Target, a RiboL-PSP-HEPN domain-containing protein from Actinomycetes (possibly a single domain of it): MTSRGRAEVARRKQRLTSLFKTIDGADLSGELISHYSRYLCILTSGFVEQSVKELVTEYCRKRSSEPIQRYVGSQLKKLRNIDSEKLKQLIESFSVEWWREISEKYPDQLESIGSIATVRNNVSHGGDTGITMSTMLQYFNDACILMDKLSEVFDPE

Starting binder, a nanobody: QVQLVESGGGLVQAGGSLRLSCTASGYTVSDFVMAWYRQAPGKERELVAAIFNDGSTGYADSVKGRFTISRDNTKNTVSLQMDSLKPEDTAVYYCNAEPPDLSSPIDGPFWGQGTQVTVSS

The site is mostly helical. It runs from the target's basic R11, R12 and R15, across a largely hydrophobic surface that includes L16, L43 and F47, to L32, H35, Y36 and Y39 and the loop from D27 to S29. The nanobody's CDR3 starts out over the arginines and F47, while CDR2 and nearby framework cover the other end. Numbering is sequential along each chain, not by an antibody scheme. All structures and binding effects here are predictions from modelled interfaces, and none has been measured. Each variant is compared with the template, the best design so far, which is initially the starting nanobody.

The first variant changes F to Y at position 52 and D to L at position 107, and predicted affinity falls sharply. In the template, F52 of CDR2 nestles among the target's L32, H35, Y36 and Y39, while D107 of CDR3 forms a salt bridge with the target's R11. The variant cannot be placed reliably, so its contacts are unknown. A hydroxyl may be hard to bury there, and leucine cannot pair with arginine, but the two effects are not separated.

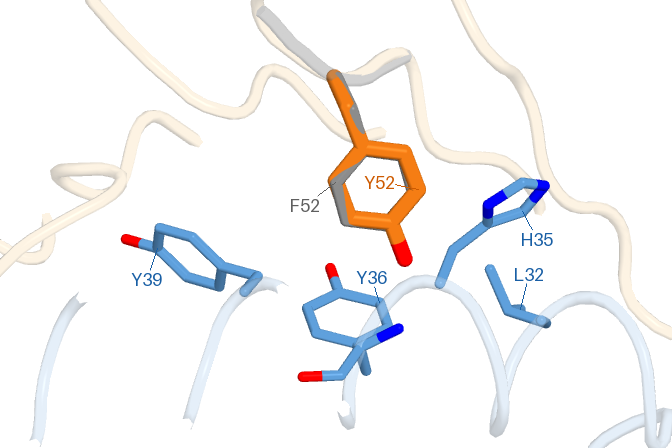
F to Y at position 52, laid onto the template's pose beside target L32, H35, Y36 and Y39, with the old side chain gray, the new one orange and target residues blue. The close-ups each come from a single predicted structure, whose polar contacts are dashed; the text goes by what most predictions agree on, which may be fewer bonds.

Changing T to P at position 57 and P to T at position 109 is predicted to be harmful. The binder's T57 has a backbone hydrogen bond with the target's H35, whereas proline only grazes E31 and H35. Position 109 stays at the fringe of the target's R15, but neighboring G108 loses its backbone hydrogen bond to that arginine. These lost bonds may account for the drop.

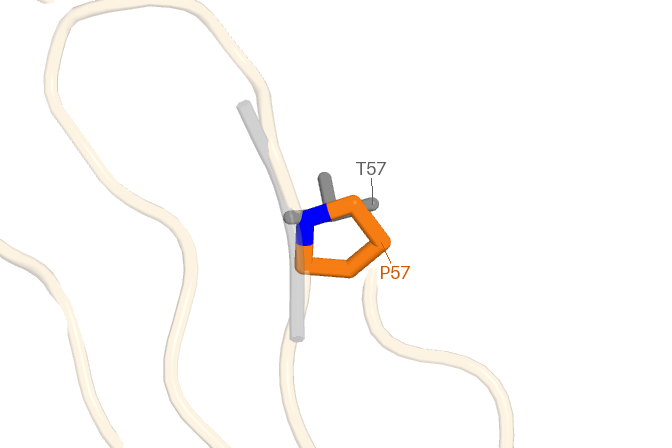
T to P at position 57, with no target residue near enough to draw.

With A to Y at position 35 and G to E at position 108, the design comes out far behind in the prediction. The binder's small A35 lies just within reach of the target's Y36, and G108 bonds to R15 through its backbone. No dependable binding geometry emerges. Tyrosine may lack room where alanine sits, though the pair leaves the cause open.

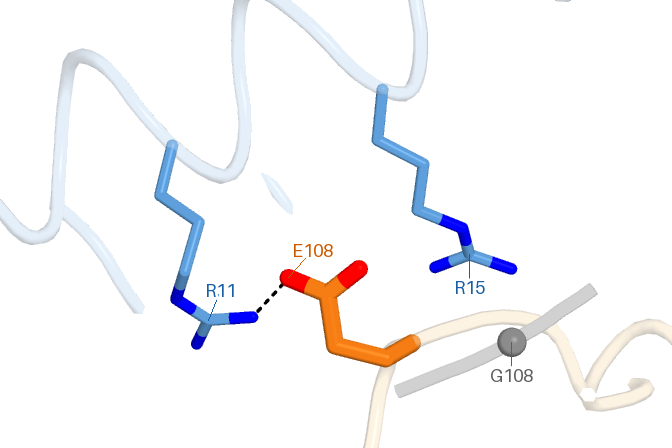
G to E at position 108, with target R11 and R15.

Next come A to Y at position 50 and E to D at position 98, and computed binding goes down steeply. The binder's A50 rests against the target's Y36, while E98 pairs with R15 and lies against L19 and Y39. Again the placement is uncertain. A ring could crowd Y36, and aspartate keeps the charge but shortens its reach.

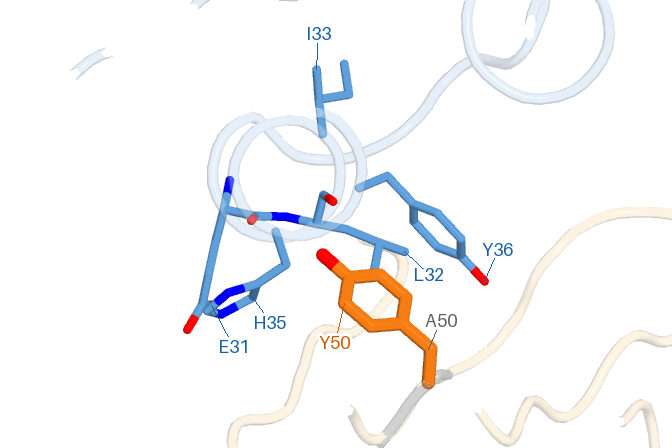
A to Y at position 50, overlaid on the template's pose near target E31, L32, I33, H35 and Y36.

The combination of S to H at position 56 and L to I at position 102 is predicted to be harmless, with no real gain. Histidine makes fuller contact with the target's H35, and isoleucine adds R12 and G46 to leucine's contact with F47. Meanwhile the binder's T57 loses its hydrogen bond to H35, so gains and losses may cancel. The template is kept.

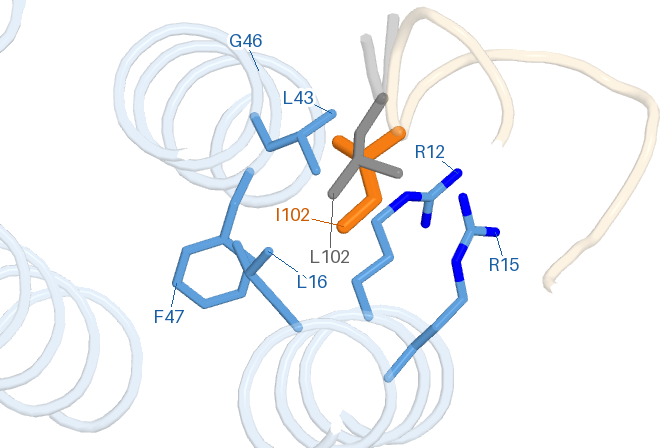
L to I at position 102, with target R12, R15, L16, L43, G46 and F47.

Predicted affinity falls with L to K at position 102 and P to E at position 105. Lysine gives up leucine's contact with the target's F47 and finds no lasting partner. Glutamate, replacing a proline that makes no steady contact, only brushes R11 and R12. The likeliest cost is offering a charged side chain to a hydrophobic patch.

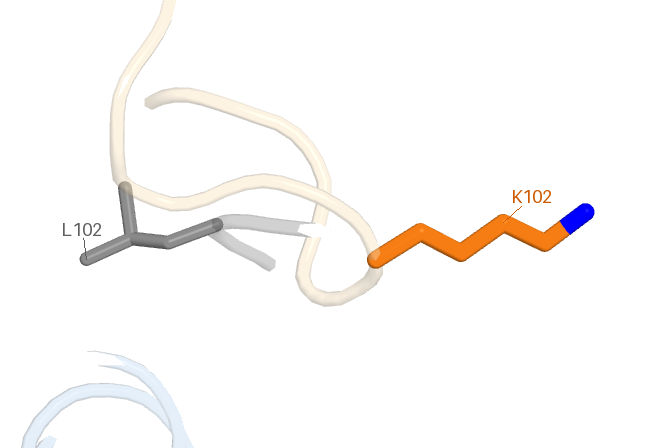
L to K at position 102, the old binder laid onto the new pose, with no target residue close enough to show.

A variant with T to P at position 57, L to W at position 102 and G to E at position 108 comes out ahead in the prediction. Tryptophan spreads from the target's F47 to R12, R15, L16, L43 and G46, and has a backbone hydrogen bond with Q50. Glutamate trades glycine's backbone bond to R15 for a salt bridge with R11, while proline again forfeits the bond to H35. Elsewhere, the binder's D107 gains a salt bridge with R12 and its D61 hydrogen-bonds to the backbone of D27 and S29, although its L47 leaves L32 and its F52 leaves Y39.

Broader burial and better charge pairing are both plausible causes. All three substitutions enter the template, including two that earlier appeared in losing variants: a pair's result need not describe each member.

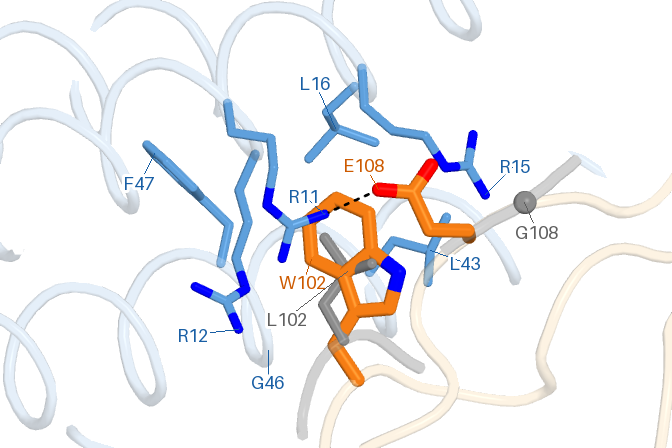
L to W at position 102 and G to E at position 108, with target R11, R12, R15, L16, L43, G46 and F47.

Computed binding holds about level with W to L at position 102 and S to T at position 103. Leucine keeps the target's L16, L43, G46 and F47 but releases R12, R15 and Q50. Threonine settles against E49, where serine only skims Q50 and R80, and the binder's P99 regains contact with R15. Either tryptophan's extra reach matters little or these additions compensate. The template stays as it is.

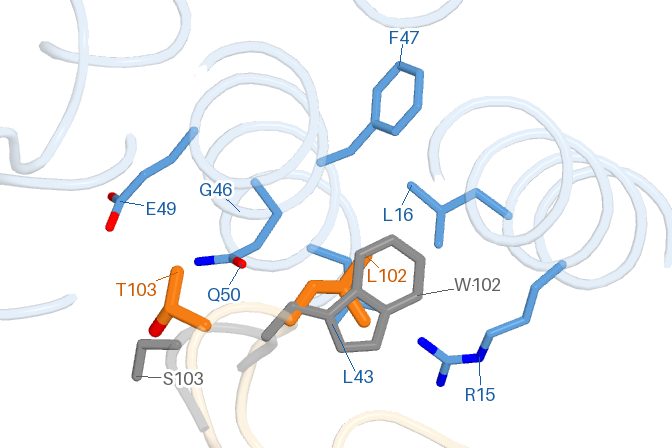
W to L at position 102 and S to T at position 103, with target R15, L16, L43, G46, F47, E49 and Q50.

Pairing A to Y at position 50 with S to T at position 56 is predicted to be very harmful. The template's A50 and S56 lie against the target's Y36 and H35 respectively, and the variant has no trustworthy placement. Tyrosine at position 50 has now given this result with different partners, which suggests too little space beside Y36.

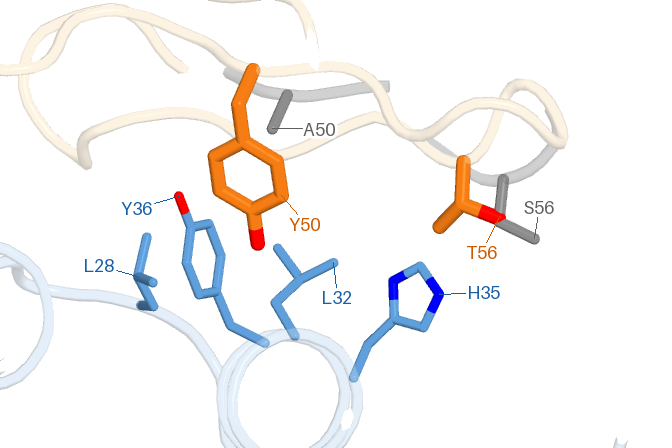
A to Y at position 50 and S to T at position 56, with target L28, L32, H35 and Y36.

The variant carrying W to F at position 102 and S to W at position 103 is far inferior by the score. Phenylalanine covers the same target residues as tryptophan, though without the hydrogen bond to Q50. The new tryptophan replaces serine's light touch on Q50 and R80 with no consistent contact. These changes hardly explain so large a loss, although bulk at position 103 might disturb the loop.

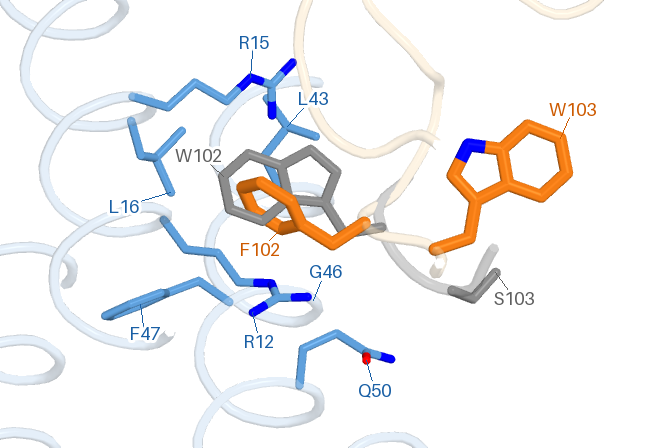
W to F at position 102 and S to W at position 103, with target R12, R15, L16, L43, G46, F47 and Q50.

When D changes to E at both position 101 and position 107, computed binding goes down heavily. The binder's E101 turns a marginal contact into a salt bridge with the target's R120 and also meets G46. Its E107, however, loses the salt bridges to R11 and R12, retaining only the backbone bond to R15. The binder's F52 shifts from L32 to Y39 and its E98 picks up L19, while W102 leaves F47 and D61 loses its bond to D27. Position 107 seems to need aspartate's length as well as its charge.

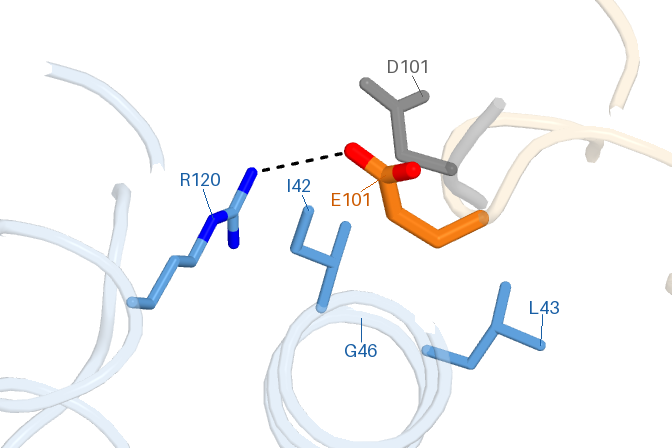
D to E at position 101, with target I42, L43, G46 and R120.

Substituting Y to P at position 59, D to H at position 101 and S to N at position 103 puts the design behind in the prediction. The binder's Y59 hydrogen-bonds through the backbone with the target's S29. Proline, which has no amide hydrogen, loses this bonding and only grazes L32, and the binder's D61 also lets go of D27 and S29. The other two positions remain peripheral. New CDR2 contacts with the target's E31, H35 and Y39 apparently cannot make up for the loosened hold on its loop and F52's departure from L32.

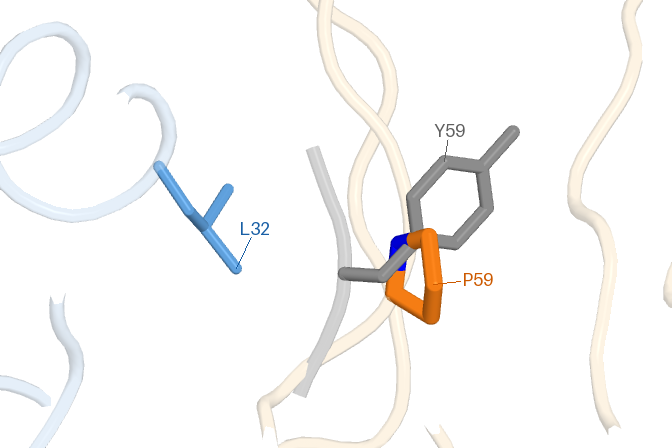
Y to P at position 59, with target L32.

Predicted affinity rises with P to S at position 57 and S to T at position 103, and this variant becomes the template. Serine touches the target's E31 and H35 as lightly as proline does. Threonine again rests on E49, and the binder's F52 recovers Y39. The added methyl group or a less constrained CDR2 could each contribute.

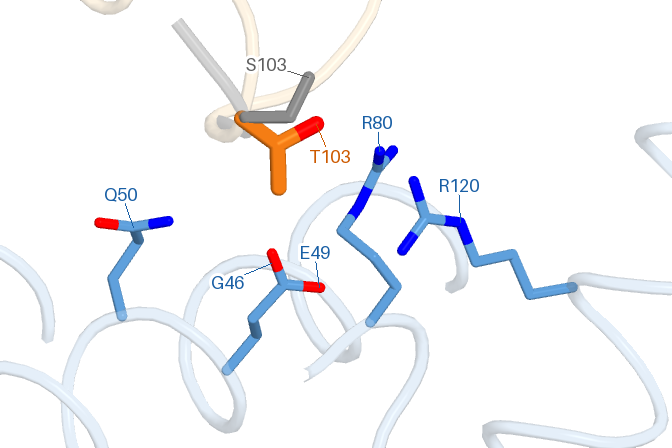
S to T at position 103, with target G46, E49, Q50, R80 and R120.

The design with N to T at position 53 and W to L at position 102 is superior by the score, and both substitutions are carried forward. Position 53 has no steady target contact before or after. Leucine drops the target's R12 and R15 but holds L16, L43, G46 and F47. The binder's T103 extends to Q50, and its D61 loses L28. The contacts do not clearly explain the gain, but they suggest that leucine is large enough for this patch.

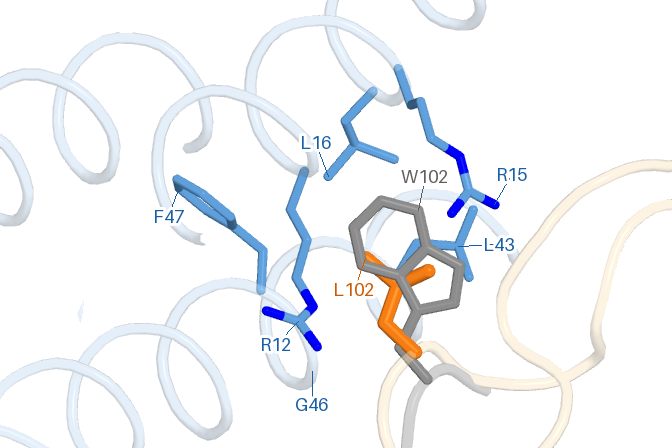
W to L at position 102, with target R12, R15, L16, L43, G46 and F47.

With F to W at position 52 and E to Y at position 108, predicted affinity falls a long way. The template's F52 is surrounded by the target's L32, H35, Y36 and Y39, and its E108 pairs with R11 while lying along R15. The variant finds no convincing position on the target. Tyrosine removes a complementary charge, and both variants that enlarge F52 lose their placement, hinting at a snug fit.

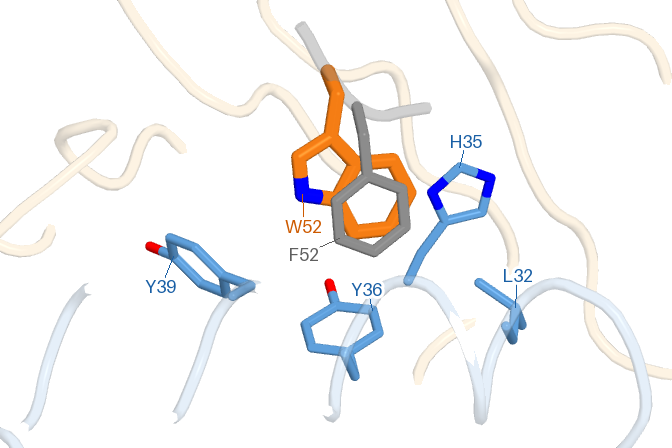
F to W at position 52, with target L32, H35, Y36 and Y39.

Introducing S to F at position 56 and P to A at position 100 comes out behind in the prediction. Phenylalanine adds the target's E31 and L32 to serine's contact with H35, and alanine stays as peripheral as proline. The binder's Y59 loses a hydrogen bond to S29, and its T103 loses Q50. The ring may nudge CDR2, or CDR3 may miss proline's stiffness.

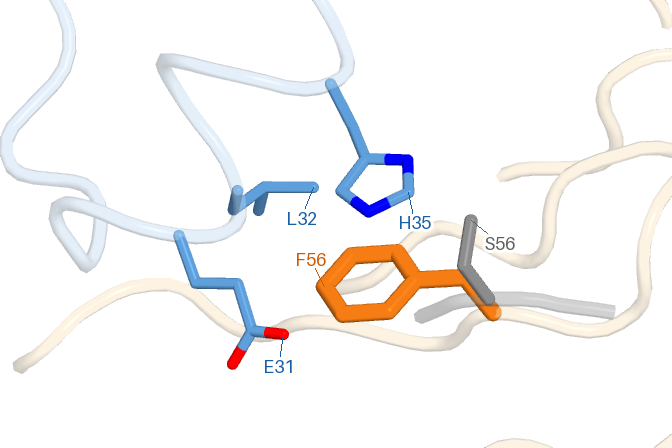
S to F at position 56, with target E31, L32 and H35.

Computed binding goes down with P to W at position 100, D to W at position 107 and E to D at position 108. The binder's W100 makes firmer contact with the target's Y39 and I42, and D108 keeps the salt bridge to R11 but no longer lies along R15. W107 leans on R11 and R12, giving up aspartate's salt bridges and the backbone bond to R15, and the binder's T103 loses Q50. Aromatic contact appears a poor exchange for charge pairing here.

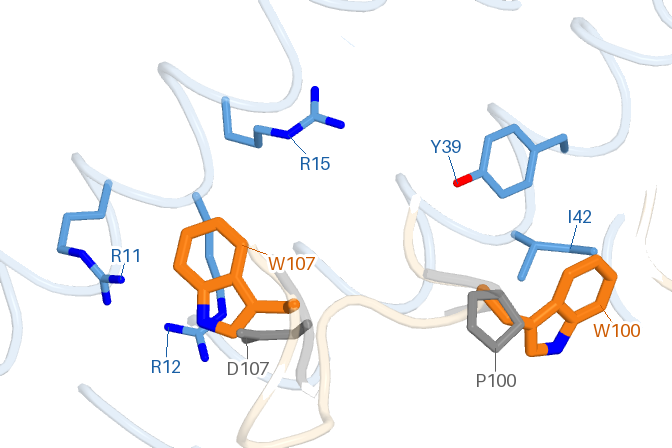
D to W at position 107 and P to W at position 100, with target R11, R12, R15, Y39 and I42.

The best design overall is the template as it now stands: QVQLVESGGGLVQAGGSLRLSCTASGYTVSDFVMAWYRQAPGKERELVAAIFTDGSSGYADSVKGRFTISRDNTKNTVSLQMDSLKPEDTAVYYCNAEPPDLTSPIDEPFWGQGTQVTVSS

It differs from the start by N to T at position 53, T to S at position 57, S to T at position 103 and G to E at position 108. Its interface is modelled with confidence and its predicted binding is far better, although no substitution is tested alone.

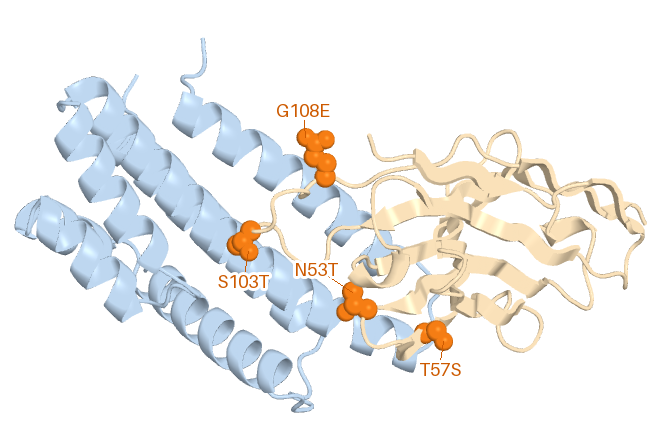
The final complex, with the target pale blue, the binder pale orange and side chains that differ from the start as orange spheres.

The predictions favor a binder that meets the target's R11, R12 and R15 with acids, specifically aspartate at position 107 and glutamate at position 108. For the patch formed by the target's L16, L43, G46 and F47, they favor a hydrophobic residue at position 102, where leucine suffices, with a compact threonine at position 103 against E49 and Q50. Around the target's L32, H35, Y36 and Y39, they favor keeping the binder's F52 and small A50, supported by its V33, L47, E98 and P99. The binder's Y59 and D61 hold the target's D27 to S29 loop through backbone hydrogen bonds.

On the evidence of these combined substitutions, the things to avoid are large rings at binder positions 35, 50, 56 and 103, enlarging F52, proline at position 59, lysine at position 102 and replacing D107. Extra contact area is not reliably rewarded in the predictions, especially when it costs an existing salt bridge or backbone bond.